# Fitting a nanobody to a charged helix and its flat end

A surface that mixes charged side chains with exposed backbone is an awkward thing to bind. Charges are comfortable in water and costly to bury without a partner, while alanine and glycine offer little to grip. The site considered here, on a thiamine-binding protein domain-containing protein from Chromatiaceae, poses both problems.

The target sequence: MSVILDLTIFPTDQGSSFSRFVAPVIAMIRDSGFEHQLSPMGTQVETDTLPEALAIIERANAILDGFGAERVYVVAKFDIRPGASGRLTGKLDSVRRRLDAPTADQP

The starting nanobody (VHH): QLQLVESGGGLVQAGGSLRLSCTASGSSHLMGWFRQGPGKEREFVAYIDWKFGDIYYADSVKGRFTISRDNAKNTLYLQMNSLKSEDTAVYYCAAREYVDGLSSRVWGKGTRVTVSS

Here is the predicted structure of the unmutated complex.
Amino acid sequence: MSVILDLTIFPTDQGSSFSRFVAPVIAMIRDSGFEHQLSPMGTQVETDTLPEALAIIERANAILDGFGAERVYVVAKFDIRPGASGRLTGKLDSVRRRLDAPTADQP
Amino acid sequence: QLQLVESGGGLVQAGGSLRLSCTASGSSHLMGWFRQGPGKEREFVAYIDWKFGDIYYADSVKGRFTISRDNAKNTLYLQMNSLKSEDTAVYYCAAREYVDGLSSRVWGKGTRVTVSS
């Protein structure tokens, strides 16, 4: 099964640097070993199961709690496809190939 | 009601070491250390989530401080090595408590650490 999680998470009661919270959340995702992509508005993660994706959200919230956040805002989107794998990398490669196709030297 | 009691603070020379303890009256899987230096705001030091085994440190203490837990004793530790004068602060244990579907942060009374030059 392939679960793509698009996660935006931040504390609402902190006036400090956003990067302070982003780096440890990204480190946690990287250490999990899941395929992921960082973007300016969030992080995309591909997991094999829905519980794994939900655990990423729980761990991200725990990081913010550890920093003293008293209120956290979360936006999560899920794309779930039974019987699939490698879709995060595959989706990006498919878009990249379309953008390059008019100028590529195809055989 | 969760109770947290810190111990192990004291006076130490720069470059020295101290080990802080925080004994909890019940279990919490989200525990950490904060500190408040003279004339400063309280700041994050270290955090542990033993449900997932996640450990996190403030940049200013990374590589010098080690957080750990004794699960059997509900005791959180902070091993502080290579202490600097800027580490002088009151150190607070903190935990997240869930009661009747409500969550709150619980604080200990703090333990004072003084690092002399």
């Amino acid at each position: 099964m392939s679960v793509i999680l698009d996660l935006t998470i931040f504390p609402t009661d902190q006036g400090s640097s956003f990067s302070r919270f982003v780096a440890p959340v990204i480190a946690m995702i990287r250490d999990s070993g899941f395929e992921h992509q960082l973007s300016p508005m969030g992080t995309q993660v591909e997991t094999d199961t829905l519980p794994e994706a939900l655990a990423i959200i729980e761990r991200a919230n725990a990081i913010l709690d550890g920093f003293g956040a008293e209120r956290v805002y979360v936006v999560a989107k899920f794309d779930i496809r039974p019987g699939a794998s490698g879709r995060l990398t595959g989706k990006l490669d498919s878009v990249r190939r379309r953008l390059d196709a008019p100028t590529a030297d195809q055989p | 009601q969760l109770q947290l009691v810190e111990s192990g603070g004291g006076l130490v020379q720069a470059g020295g070491s101290l080990r802080l303890s925080c004994t909890a009256s019940g279990s919490s899987h989200l525990m950490g250390w904060f500190r408040q230096g003279p004339g400063k705001e309280r700041e994050f030091v270290a955090y542990i989530d033993w449900k997932f085994g996640d450990i996190y440190y403030a940049d200013s203490v990374k590589g010098r401080f080690t957080i750990s837990r004794d699960n059997a004793k509900n005791t959180l530790y902070l091993q502080m090595n290579s202490l600097k004068s800027e580490d002088t602060a009151v150190y607070y244990c903190a935990a997240r408590e869930y009661v009747d579907g409500l969550s709150s942060r619980v604080w200990g009374k703090g333990t004072r650490v003084t690092v002399s030059s």

All structures and outcomes here come from computation, and none is a measurement. Residues are numbered sequentially along each chain, without an antibody numbering scheme.

In the starting model, the binder's Lys51 and Asp54 form salt bridges with Glu58 and Arg59 on a target helix. The binder's Phe34, Phe44 and Tyr47 cover the helix end, around target Gly66, Phe67 and Gly68, while its Arg96 and Arg105 meet the target's Asp65 and Glu70. Every change is made to the binder, and each design is built on and compared with the best so far, called the reference.

## The helix face and its acidic end

The first design carries p.Phe52His and scores about level with the starting nanobody, which remains the reference. Phe52, in the binder's CDR2 loop, lies against target Ala55, Glu58 and Arg59. Histidine's smaller ring loses Ala55 but still meets the long charged side chains, suggesting that the alanine contact matters little.

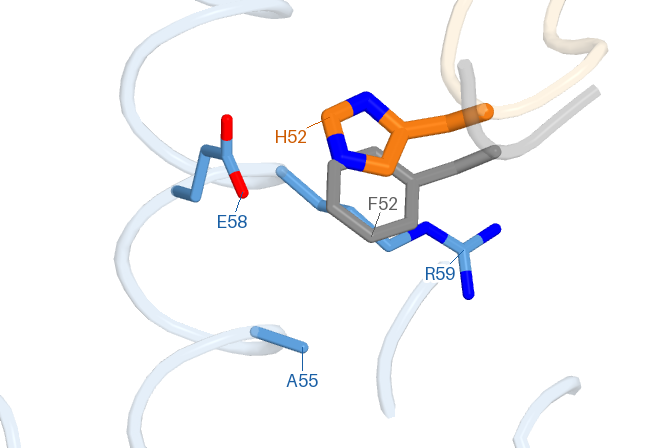
The change p.Phe52His, with the old side chain in gray, the new one in orange, and target Ala55, Glu58 and Arg59 in blue. Here and below, any dashes link polar atoms that lie close in one sampled model; the text goes by what most predictions agree on, which may be fewer bonds.

Combining p.Tyr47Thr with p.Phe52Leu gives a design that scores far below the reference. Tyr47, on the strand leading into CDR2, covers target Gly66, and Phe52 rests further along the helix. The variant cannot be placed reliably, so its contacts are unknown. Losing flat rings from a shallow surface is a plausible cause, though neither change is isolated.

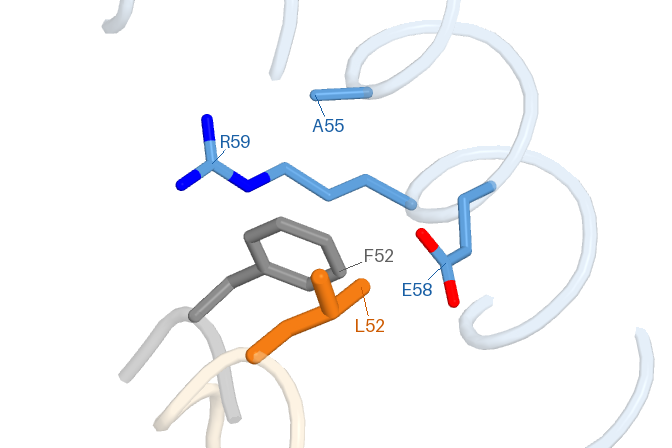
The change p.Phe52Leu beside target Ala55, Glu58 and Arg59.

With p.Phe52Ile and p.Arg96His, the modelled interface deteriorates sharply. In the reference, Arg96 in CDR3 pairs with target Asp65 and Glu70. Histidine is shorter and mostly neutral, so it probably cannot do the same, but isoleucine also removes the ring at 52. No trustworthy pose emerges to help separate these effects.

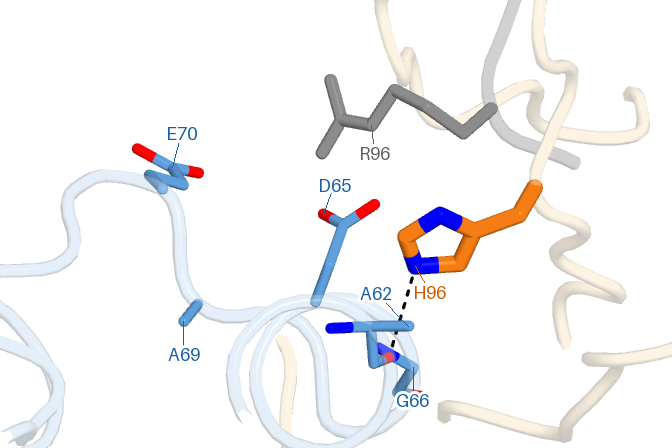
The change p.Arg96His with target Ala62, Asp65, Gly66, Ala69 and Glu70.

## The loops around the helix

The change p.Asp100Gly makes no appreciable difference to the prediction and is not kept. Neither side chain at this CDR3 position holds a steady contact with the target. Elsewhere, binder Leu30 settles against target Asp65 and binder Tyr47 against target Phe67, without evident benefit.

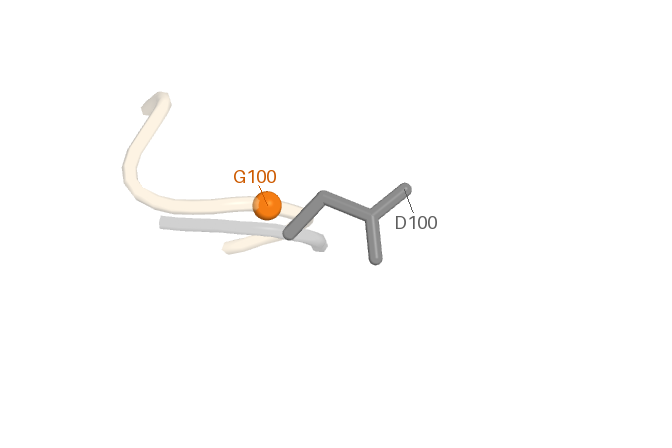
The change p.Asp100Gly, with no target residue close enough to draw.

A design with p.Leu30Arg and p.Phe52Tyr scores above the reference and takes its place. Leu30, in CDR1, only grazes target Ala62 and Asp65. Arginine lies along both and Gly66, forms a salt bridge with Asp65 and hydrogen-bonds to the Ala62 backbone. Tyr52 gains a hydrogen bond to target Glu58 and trades contact with Ala55 for Ala62, while binder Lys51 stops packing against Glu58. Both changes offer polar partners to a polar surface, and either or both could explain the gain.

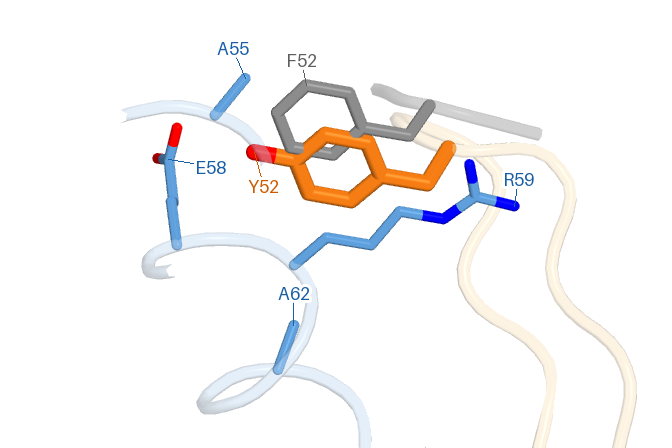
The change p.Phe52Tyr beside target Ala55, Glu58, Arg59 and Ala62.

Together, p.Arg30Met and p.Arg96Tyr are expected to hurt badly. Both arginines form salt bridges with target Asp65 in the reference, and the variant has no dependable placement. Methionine and tyrosine supply bulk without charge, so the likely problem is less positive charge around that aspartate, although the share of each change is unknown.

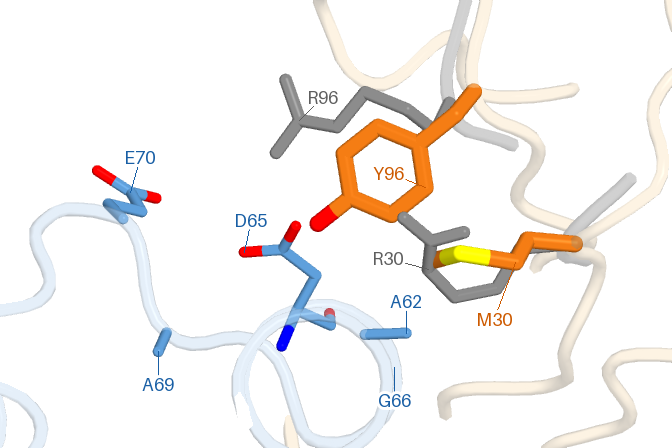
The changes p.Arg30Met and p.Arg96Tyr with target Ala62, Asp65, Gly66, Ala69 and Glu70.

After p.Ser104Thr, the design scores much like the reference, which stays in place. This CDR3 position makes no lasting target contact as serine or threonine, so the added methyl group presumably has nothing to engage.

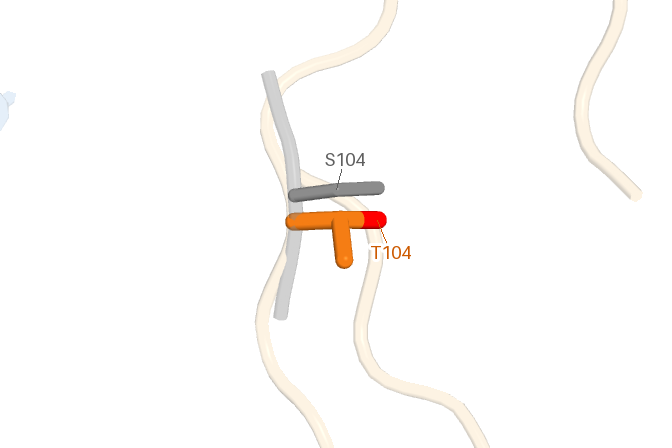
The change p.Ser104Thr, with no target residue near enough to show.

## The nonpolar patch beside the helix end

The modelled interface improves with p.Tyr56His, and this design becomes the reference. Tyr56, on the strand after CDR2, touches target Pro24, Ile63 and Phe67 and hydrogen-bonds to the Pro24 backbone. Histidine keeps only the packing against Pro24 and Phe67. Meanwhile, binder Tyr52 gains a backbone hydrogen bond with target Arg59, and binder Tyr47 loses touch with target Ile63. A smaller ring may let the binder settle differently, but the contacts do not clearly explain the gain.

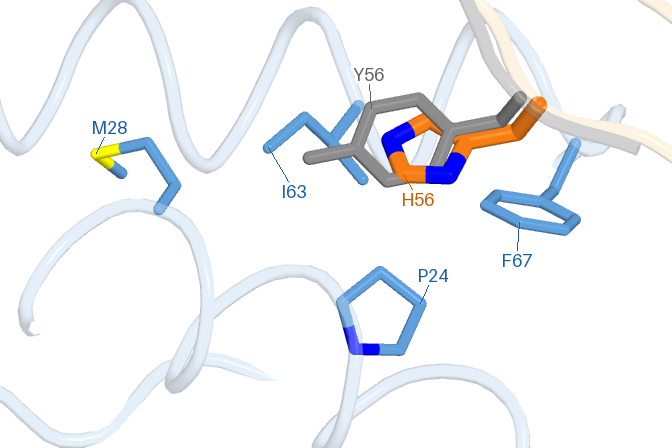
The change p.Tyr56His among target Pro24, Met28, Ile63 and Phe67.

The pairing of p.Tyr47Phe and p.Tyr52Trp is expected to help, and both changes enter the reference. Phe47 keeps target Gly66 and Phe67 and adds Ile63, which binder Asp54 now touches too. Trp52 lies against target Glu58 and Arg59, giving up the tyrosine's hydrogen bonds and its contact with Ala62. A ring without a hydroxyl may suit the nonpolar patch, and a broad indole may cover the carbon stems of the charged residues well. This design alone cannot divide the credit.

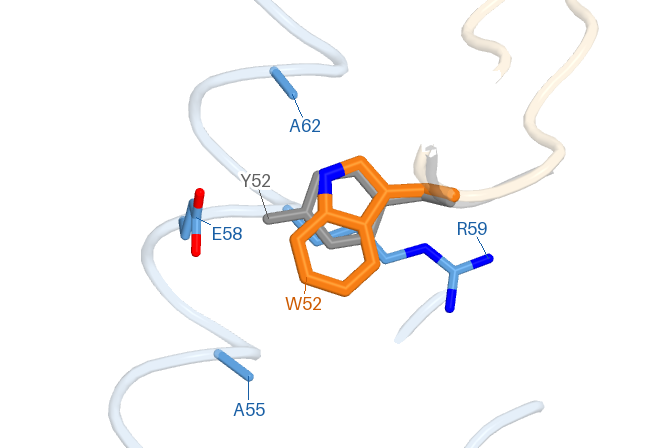
The change p.Tyr52Trp beside target Ala55, Glu58, Arg59 and Ala62.

## Around the target's Asp65 and Gly66

The design with p.Arg30Lys scores below the reference. Lysine preserves the salt bridge and packing with target Asp65 but loses arginine's contacts with Ala62 and Gly66. Charge therefore seems to be only part of the job: arginine's longer reach and flat guanidinium group can also cover the small residues of the helix.

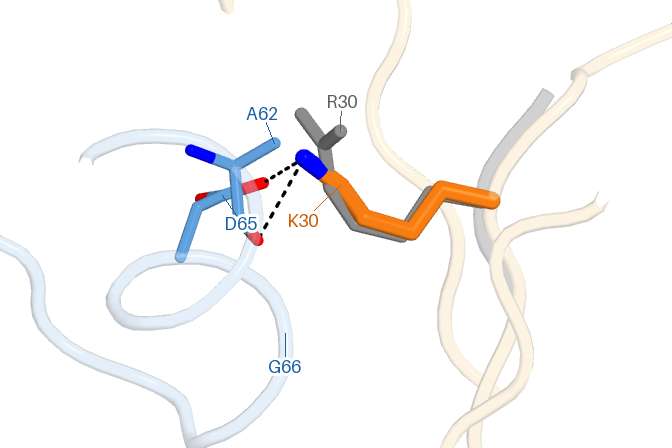
The change p.Arg30Lys with target Ala62, Asp65 and Gly66.

Introducing p.Phe47Trp with p.Arg105Leu puts the design far below the reference. Arg105 ordinarily forms salt bridges with target Asp65 and Glu70, hydrogen-bonds to the backbone of Asp65 and Ala69, and rests on Gly68. Leucine's side chain can make none of those polar interactions, and tryptophan may crowd the place where Phe47 meets the helix. Without a reliable model of the complex, either remains a possible cause.

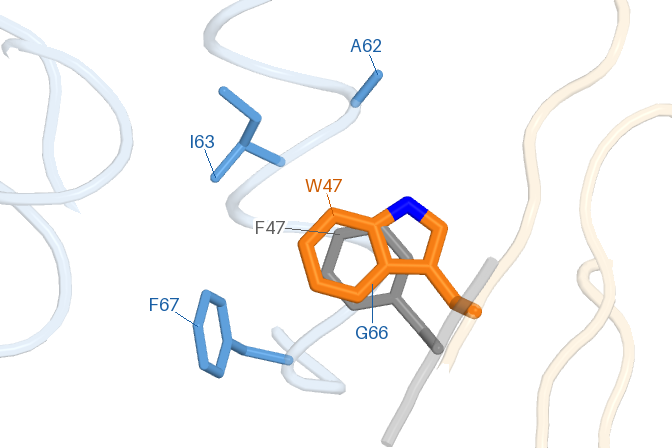
The change p.Phe47Trp beside target Ala62, Ile63, Gly66 and Phe67.

## Between the target's Pro24 and Ile63

When p.Phe47Tyr and p.His56Tyr restore the original tyrosines, the modelled interface deteriorates. Tyr47 touches the same target residues as phenylalanine, and Tyr56 adds Ile63 to Pro24 and Phe67, while binder Asp54 loses its contact with Ile63. Since Trp52 is still present, the result supports the pair Phe47 and His56, perhaps because the larger tyrosines fit less comfortably around Ile63.

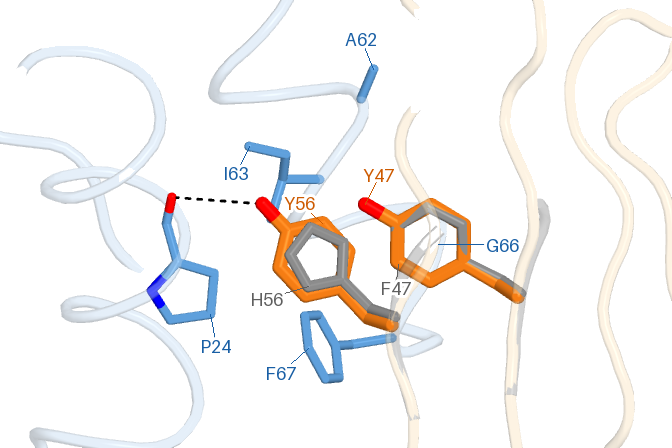
The changes p.Phe47Tyr and p.His56Tyr with target Pro24, Ala62, Ile63, Gly66 and Phe67.

On its own, p.His56Ile is expected to hurt. Isoleucine keeps target Pro24 and Phe67 and also reaches Ile63, but its neighbours rearrange. Binder Phe47 shifts from target Ile63 to Ala62, binder Phe44 picks up Gly66, and binder Arg30 no longer lies against Asp65 and Gly66. As with tyrosine, reaching Ile63 from position 56 accompanies a poorer result, possibly because it disturbs better packing elsewhere.

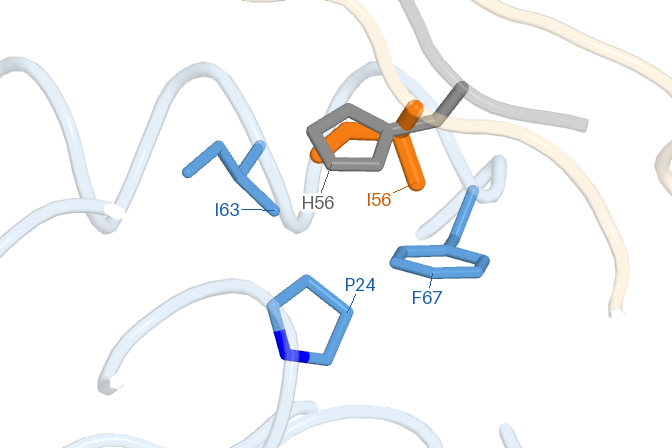
The change p.His56Ile among target Pro24, Ile63 and Phe67.

## Along the helix from Glu58 to Phe67

With p.Asp54Arg, the design scores far below the reference. Asp54 in CDR2 pairs with target Arg59 and touches Ile63, whereas the variant finds no convincing pose. Reversing the charge would remove that salt bridge and bring a bulky positive group toward another, which probably explains the loss.

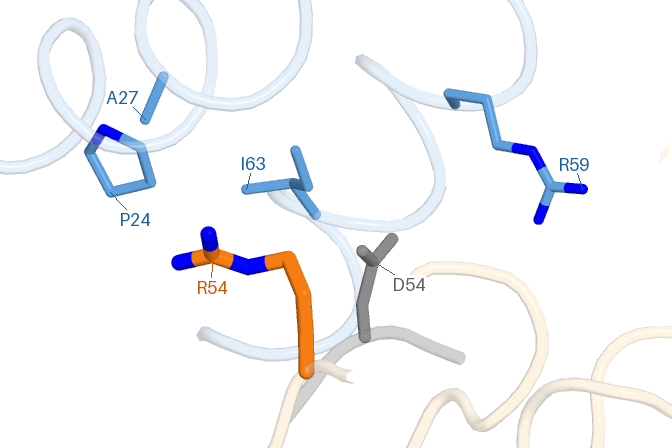
The change p.Asp54Arg with target Pro24, Ala27, Arg59 and Ile63.

The change p.Phe47Ile is expected to hurt severely. Phenylalanine spans target Ile63, Gly66 and Phe67, and with isoleucine the binder's position becomes uncertain. Both residues are hydrophobic, so shape is the likely issue. Glycine leaves the backbone exposed, and a flat ring can lie across it more readily than a short, branched side chain.

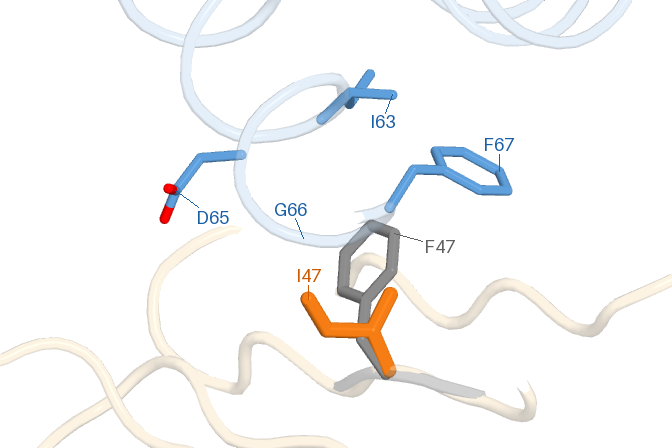
The p.Phe47Ile variant laid onto the earlier design's pose, with target Ile63, Asp65, Gly66 and Phe67.

Under p.Trp52Lys, the modelled interface deteriorates greatly. Tryptophan covers target Glu58 and Arg59, while the lysine variant yields no credible arrangement. Lysine might seem a natural partner for the glutamate, but it would also sit near the arginine and offers no broad face. The acceptance of histidine, phenylalanine, tyrosine and tryptophan here suggests that a ring is what counts.

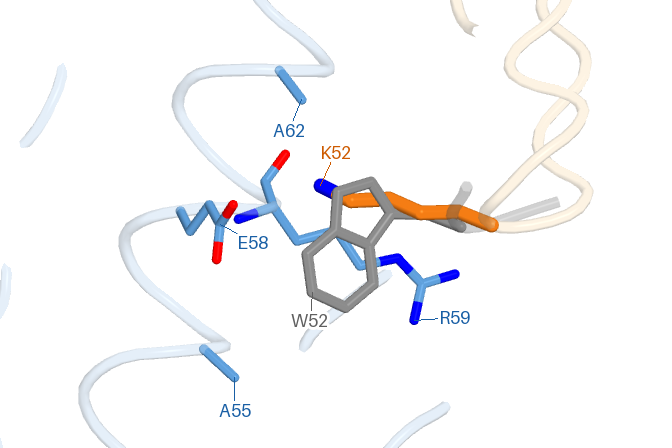
The p.Trp52Lys variant laid onto the earlier design's pose, with target Ala55, Glu58, Arg59 and Ala62.

## The whole interface

The best design carries p.Leu30Arg, p.Tyr47Phe, p.Phe52Trp and p.Tyr56His. It scores far above the starting nanobody, and its interface is predicted with confidence.

Its sequence: QLQLVESGGGLVQAGGSLRLSCTASGSSHRMGWFRQGPGKEREFVAFIDWKWGDIHYADSVKGRFTISRDNAKNTLYLQMNSLKSEDTAVYYCAAREYVDGLSSRVWGKGTRVTVSS

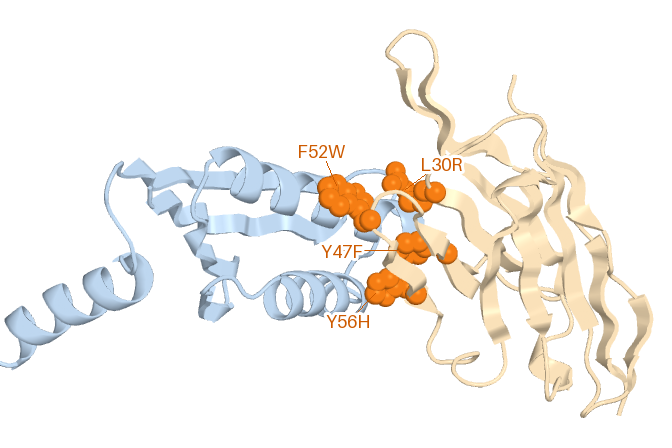
The whole final complex, with the target in pale blue, the binder in pale orange and the side chains that differ from the start as orange spheres.

The predictions favor a binder that matches this target's charges locally. Binder Arg30, Arg96 and Arg105 gather around target Asp65, with Arg105 also reaching Glu70 and the nearby backbone. Arginine is preferred to lysine at 30, while the evidence for 96 and 105 comes only from paired changes. Further along the helix, binder Lys51 meets Glu58 and binder Asp54 meets Arg59.

Between these charges, the predictions favor rings: phenylalanine at binder position 47 over the glycine-bearing helix end, supported by Phe34 and Phe44, an aromatic residue such as tryptophan at 52, and a compact histidine at 56. They argue against stripping the arginines, putting positive charge at 52 or 54, and replacing the ring at 47 or 56 with a branched aliphatic side chain.